Side-chain changes in a nanobody designed against a PaaI family thioesterase

The target was a PaaI family thioesterase from Phyllobacteriaceae.

Target sequence: MSADQSRLDAMKTFLAEAFAPWVKALNIEPVDVSEAGAVFRIPAGDNLARTGGIVCGQALSAIADTVGVLTLIGINDDGRIMTTVDMTTHFMRPVSTGDIEATVTILSNGRRMATARIDIRQVGSPKVCAGATCAYAYMG

Starting nanobody (numbered sequentially, not by an antibody scheme): QVQLVESGGGLVQVGGSLRLSCVVSGSFFGYFDAGWYRQAPGKRREMVADISFDDITKYAGSVKGRFTISRDNAKKTSYLQMNNVKPEDTGVYYCRLKTNSNYWGQGTQVTVSS

All structures and binding outcomes below were predicted by computer, and none was measured.

Trial 1. Y31A and T99Y together greatly reduced predicted binding. In the starting design, the binder's Tyr31 in CDR1 lay against target Phe14, Ile73 and Ile81 and hydrogen-bonded to the backbone of target Arg80 and Met82. Thr99 in CDR3 touched and hydrogen-bonded to target Glu17. The variant could not be placed on the target with confidence, so its contacts are unknown. Removing a ring from a hydrophobic patch and adding one at a compact polar site could each have done harm. The starting design remained the working design.

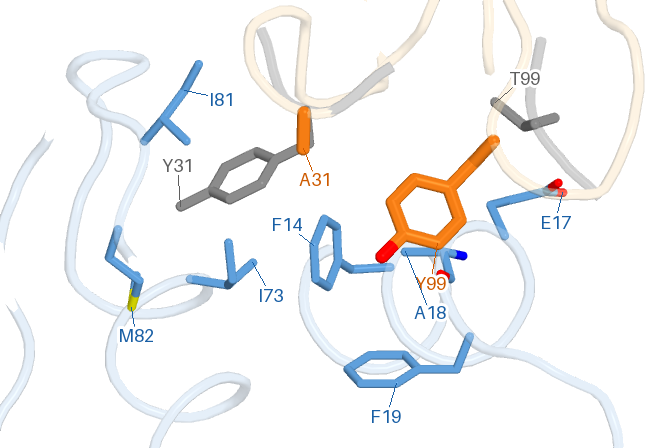
Y31A and T99Y laid onto the earlier design's pose near target Phe14, Glu17, Ile73 and Ile81, with old side chains gray, new ones orange and target residues blue. Here and below, any dashes link polar atoms that lie close in one sampled model; the description keeps to bonds found in a majority of the models.

Trial 2. With Y31F and S101T, computed binding went down. The binder's Phe31 kept the contacts with target Phe14, Ile73 and Ile81 and also touched Arg80 and Met82, but without a hydroxyl it no longer hydrogen-bonded to their backbone. In CDR3, Thr101 reproduced the hydrogen bonds of Ser101 to target Glu17. The missing hydroxyl is the more visible explanation, although a cost from threonine's extra methyl group cannot be excluded. Neither change was kept.

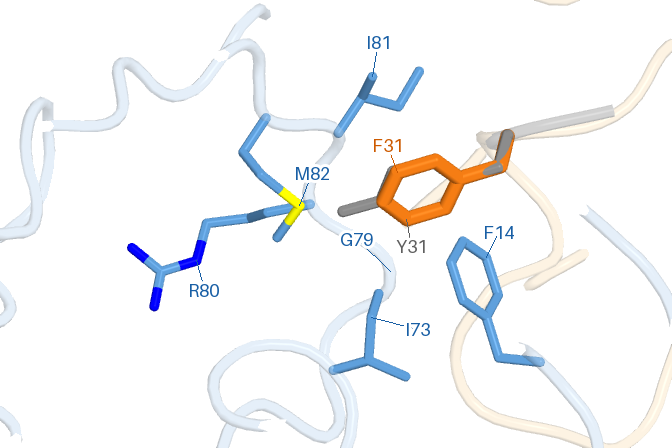
Y31F beside target Phe14, Ile73, Arg80, Ile81 and Met82.

Trial 3. The variant carrying G30A and S101R was predicted to bind worse. In CDR1, Gly30 had only grazed target Ile81, whereas Ala30 rested against Gly79 and Ile81. Arg101 formed a salt bridge with target Glu17, but the hydrogen bonds made by Ser101 disappeared, as did one from the backbone of the binder's Asn100. Charge pairing may have been a poor exchange for close hydrogen bonding, though the two changes were not separated. Both were discarded.

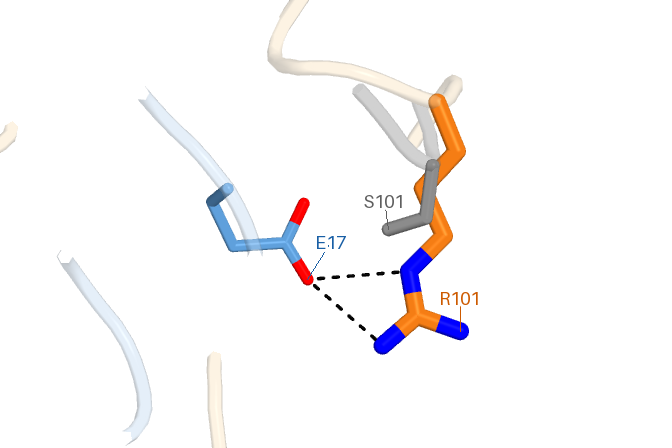
S101R beside target Glu17.

Trial 4. Y103W left predicted binding essentially unchanged. Tyr103 in CDR3 had touched and hydrogen-bonded to target Glu17. The larger tryptophan gave up that bond but spanned Thr13 and Glu17, a turn apart on a target helix, while the binder's Phe28 gained contact with target Ala10 and Ile73. The added surface plausibly offset the lost bond. The working design kept Tyr103.

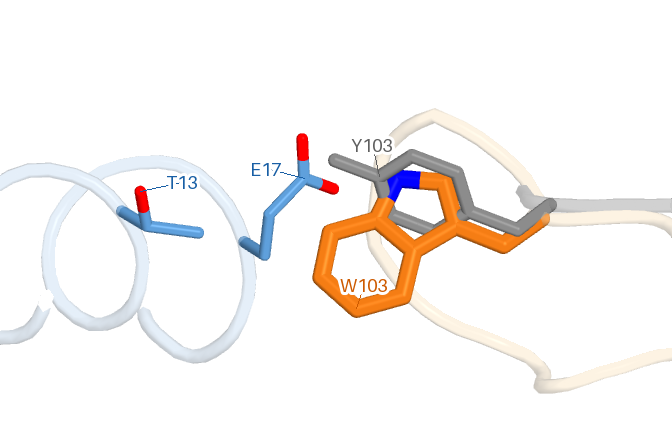
Y103W beside target Thr13 and Glu17.

Trial 5. On its own, S101K was predicted to be severely damaging. Ser101 had hydrogen-bonded to target Glu17 through both backbone and side chain, but lysine hardly reached the glutamate despite its opposite charge. Hydrogen bonds from the binder's Asn100 backbone to Glu17 and from Tyr31 to the target's Arg80 backbone were also lost. Together with the arginine variant, this suggested that a long side chain here disturbs the fit of CDR3 around Glu17. Ser101 was retained.

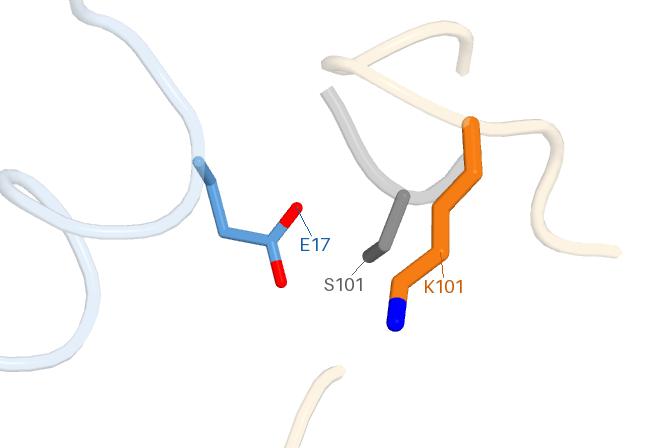
S101K beside target Glu17.

Trial 6. F32Y sent computed binding sharply down. Phe32 in CDR1 had sat against target Phe14, Glu17 and Ala18, and tyrosine kept only the Glu17 and Ala18 contacts. Its hydroxyl found no hydrogen-bond partner on the target and may have been costly to accommodate against the helix. The modest shift in contacts did not fully explain so large an effect. The change was rejected.

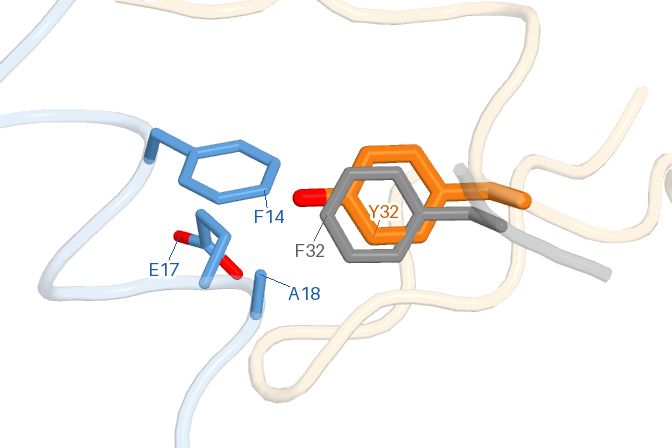
F32Y beside target Phe14, Glu17 and Ala18.

Trial 7. G26F and S27I, both in CDR1, improved predicted binding. Gly26 had made no lasting contact, and Ser27 had only brushed target Ala10 and Asp77. Phe26 now lay across Thr13 and Glu17 on the target helix, while Ile27 met Asp77 and Asp78 in a target loop. The binder's Phe28 exchanged target Thr13 for Ile73, Tyr31 added contact with target Arg80, and Phe32 lost target Phe14. Larger hydrophobic side chains probably helped by covering surface that had been little used, but their separate contributions were unresolved. Both entered the working design.

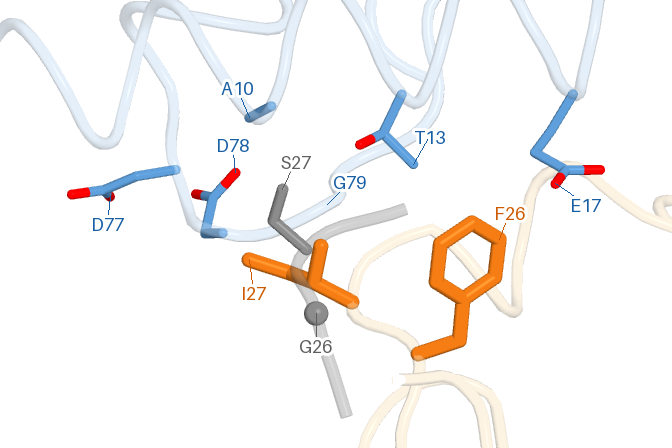
G26F and S27I beside target Ala10, Thr13, Glu17, Asp77 and Asp78.

Trial 8. The predicted effect of Y31L with D54N was strongly negative. The binder's Leu31 still touched target Phe14 and Ile81, but lost tyrosine's contacts with Ile73 and Arg80 and its hydrogen bonds to the Arg80 and Met82 backbone. Position 54 in CDR2 made no persistent contact as either aspartate or asparagine. The contacts therefore pointed to position 31, where leucine lacks both the reach and the hydroxyl of tyrosine, although D54N was not tested alone. The pair was dropped.

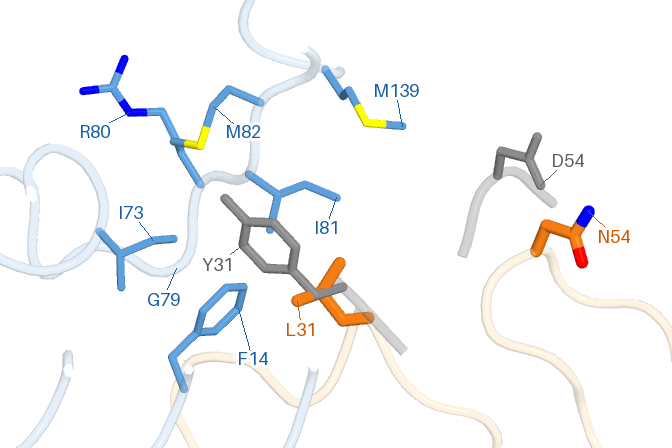
Y31L and D54N with target Phe14, Ile73, Arg80, Ile81 and Met82.

Trial 9. F53Q was predicted to be tolerated, with no clear gain or loss. Neither phenylalanine nor glutamine at this CDR2 position stayed in contact with the target, which is consistent with the small effect of replacing a hydrophobic ring with a polar amide. The working design kept Phe53.

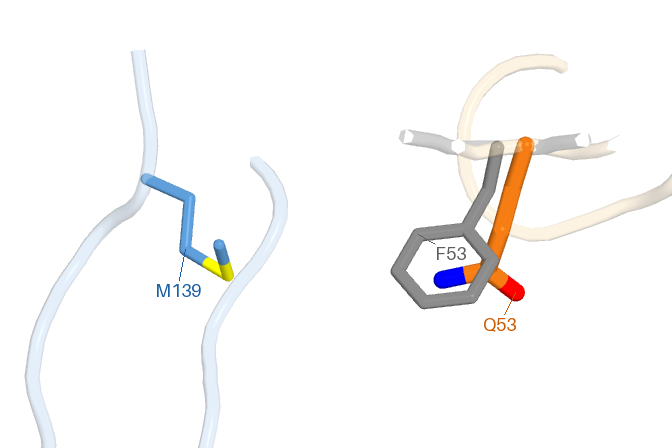
F53Q with target Met139.

Trial 10. Predicted binding was reduced by F28M. Phe28 in CDR1 had contacted target Ala10, Phe14 and Ile73. Methionine kept Phe14 and Ile73 but exchanged Ala10 for Gly79. Nearby, the binder's Phe26 lost target Glu17, while Phe32 regained target Phe14. A flexible chain probably filled this hydrophobic site less well than a rigid, flat ring. Phe28 was retained.

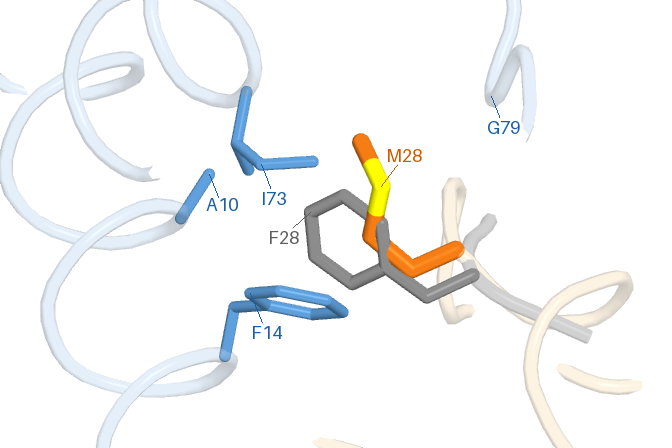
F28M beside target Ala10, Phe14, Ile73 and Gly79.

Trial 11. With F32V, the nanobody was predicted to bind much worse. Phe32 had touched target Glu17 and Ala18, whereas the shorter valine reached only Ala18. The binder's Asn100 lost hydrogen bonds to Glu17, and contact with target Thr13 passed from Phe26 to Phe28. The ring at position 32 may thus help to position CDR3 against Glu17, in a space suited to neither a smaller side chain nor an added hydroxyl. The change was not adopted.

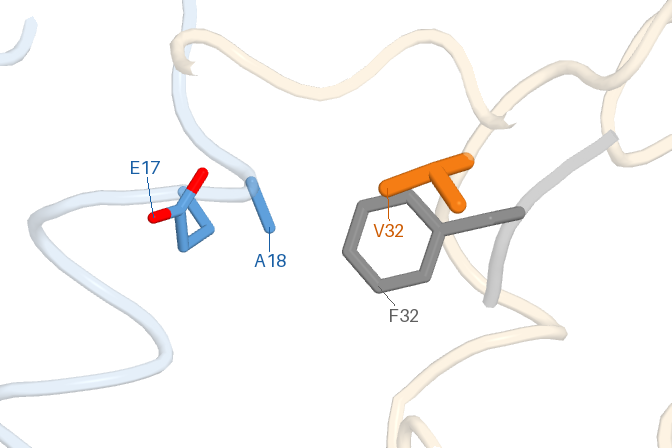
F32V beside target Glu17 and Ala18.

Trial 12. Computed binding fell when F26L was combined with F28Y. The binder's Leu26 did not maintain the contacts of Phe26 with target Thr13 and Glu17, and Ile27 lost target Asp78. Tyr28 preserved the contacts with target Ala10, Phe14 and Ile73, added Thr13, and hydrogen-bonded to the backbone of Ala10 and Phe14. These bonds may have failed to compensate for the ring lost at position 26, or the hydroxyl may itself have been unfavorable in a hydrophobic site. Neither change was carried forward.

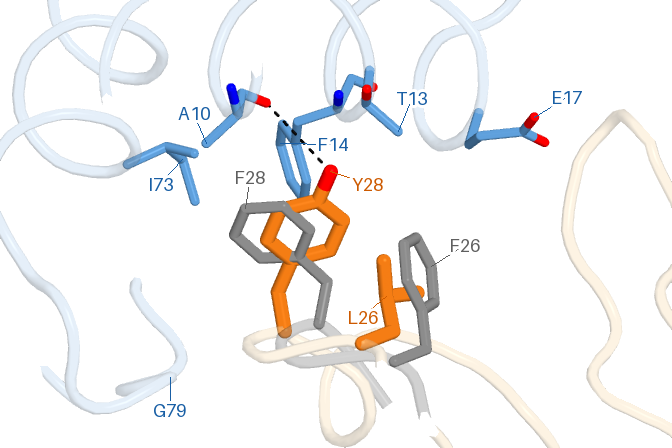
F26L and F28Y beside target Ala10, Thr13, Phe14, Glu17 and Ile73.

Trial 13. G30S with F53Q was predicted to be advantageous. Where Gly30 had only skimmed target Ile81, Ser30 hydrogen-bonded to the backbone of target Gly79, and Gln53 reached Ile81, which Phe53 had not. The binder also shifted on the target. Its Phe26 left Glu17 and gained Ala10 and Phe14, Ile27 exchanged Asp78 for Arg7, and Tyr31 lost its hydrogen bond to the Arg80 backbone. Because F53Q alone had been neutral, serine's small hydroxyl-bearing side chain was probably important, but the new Gln53 contact left open a joint effect. Both changes joined the working design.

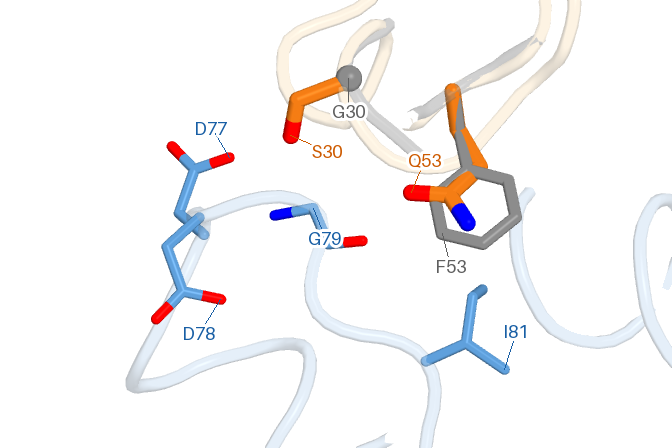
G30S and F53Q near target Asp77, Asp78, Gly79 and Ile81, with the old binder laid onto the new pose.

Trial 14. N102T and Y103H in CDR3 lowered predicted binding substantially. Position 102 had no stable target contact before or after. His103 kept a hydrogen bond to target Glu17 but no longer lay against it as Tyr103 had. The pose moved again, partly reversing the previous shift: the binder's Phe26 returned to Glu17 and lost Ala10 and Phe14, Ile27 lost Arg7, and Tyr31 regained Ile81 and its bond to the Arg80 backbone. A smaller ring at position 103 may have given too little support, although N102T could have altered the loop indirectly. Both changes were set aside.

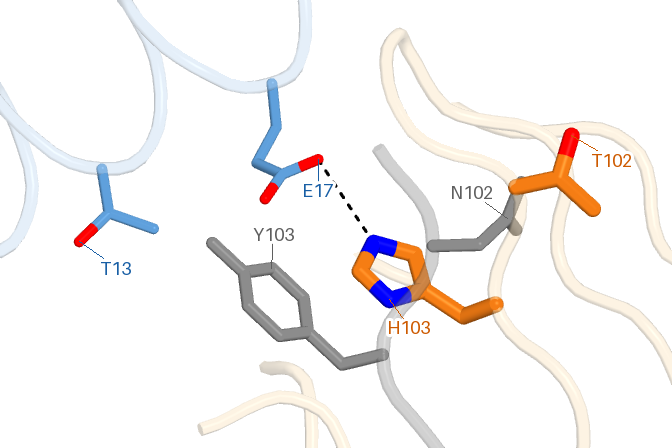
N102T and Y103H near target Thr13 and Glu17.

Trial 15. F28I together with S101Y had a large negative predicted effect. In the working design, the binder's Phe28 was surrounded by target Ala10, Met11, Phe14, Ile73, Gly74 and Asp77, and Ser101 hydrogen-bonded to target Glu17. The variant gave no reliable binding arrangement, so its contacts could not be read. Losing the ring at position 28 and adding bulk at position 101 were both plausible causes, given the earlier single changes there. The working design stayed as it was.

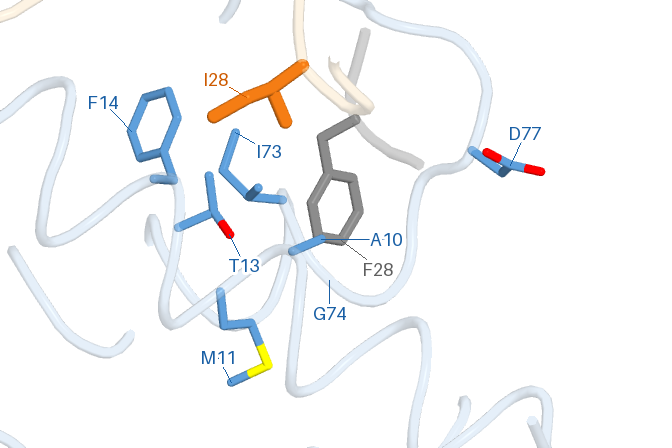
F28I beside target Ala10, Met11, Phe14, Ile73, Gly74 and Asp77.

Trial 16. Y103W, now made in the working design from trial 13, improved predicted binding. As in trial 4, tryptophan gave up tyrosine's hydrogen bond to target Glu17 and lay against both Thr13 and Glu17. These contacts alone did not explain why the outcome differed. The broad indole ring may have been more useful with the altered CDR1 and shifted pose, in which the binder's Phe26 no longer covered Glu17. The change was kept.

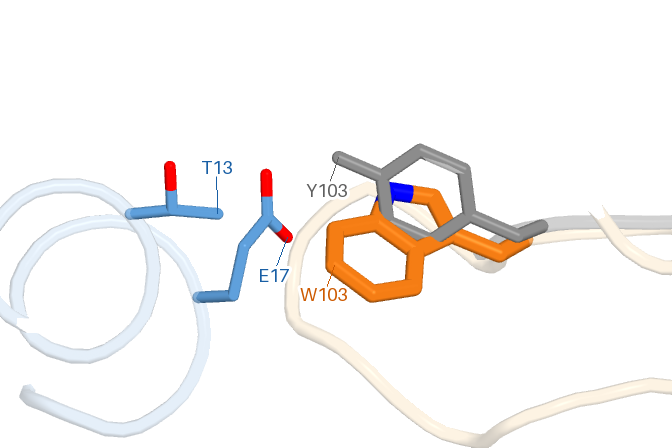
Y103W beside target Thr13 and Glu17.

The best design overall came from trial 16 and carried G26F, S27I, G30S, F53Q and Y103W. It was predicted to bind far better than the starting nanobody, and its interface was modelled with confidence.

Final sequence: QVQLVESGGGLVQVGGSLRLSCVVSFIFFSYFDAGWYRQAPGKRREMVADISQDDITKYAGSVKGRFTISRDNAKKTSYLQMNNVKPEDTGVYYCRLKTNSNWWGQGTQVTVSS

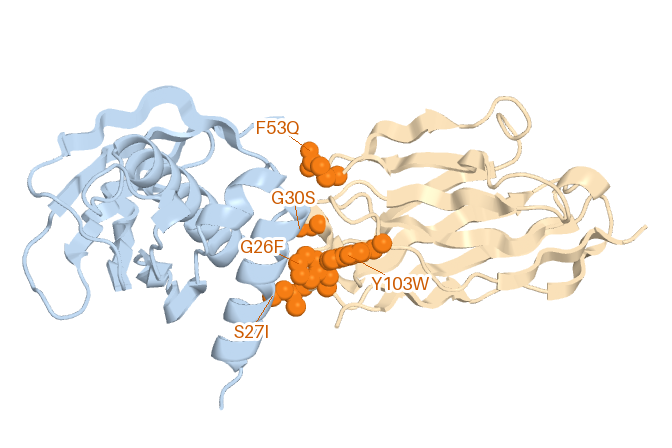
The whole final complex, with the target pale blue, the binder pale orange and the side chains that differ from the start shown as orange spheres.

The predictions favored hydrophobic, mainly aromatic CDR1 side chains along the target helix from Arg7 to Ala18. The binder's Phe26 covered target Ala10, Thr13 and Phe14, Ile27 met Arg7 and Ala10, Phe28 filled the site between the helix and Ile73, and Phe32 lay against Phe14, Glu17 and Ala18. At the adjacent target loop, they favored side chains able to hydrogen-bond to backbone. The binder's Ser30 bonded to Gly79, and Tyr31 combined ring contacts at Phe14 and Ile73 with bonds that ended up at Asp77 and Asp78. Gln53 touched target Ile81 but showed no predicted benefit alone.

Around target Glu17, the predictions favored keeping the compact, neutral hydrogen-bonding residues Thr99, Asn100 and Ser101 in CDR3, with Asn100 also bonding to the backbone of target Ala16 and Phe19. They favored a broad tryptophan ring at position 103 once the other changes were in place. Single changes argued against methionine at 28, tyrosine or valine at 32, and lysine at 101. Paired changes argued, less directly, against replacing Tyr31, shrinking the rings at 26 or 103, or placing other bulky residues at 101, even one that formed a salt bridge with Glu17.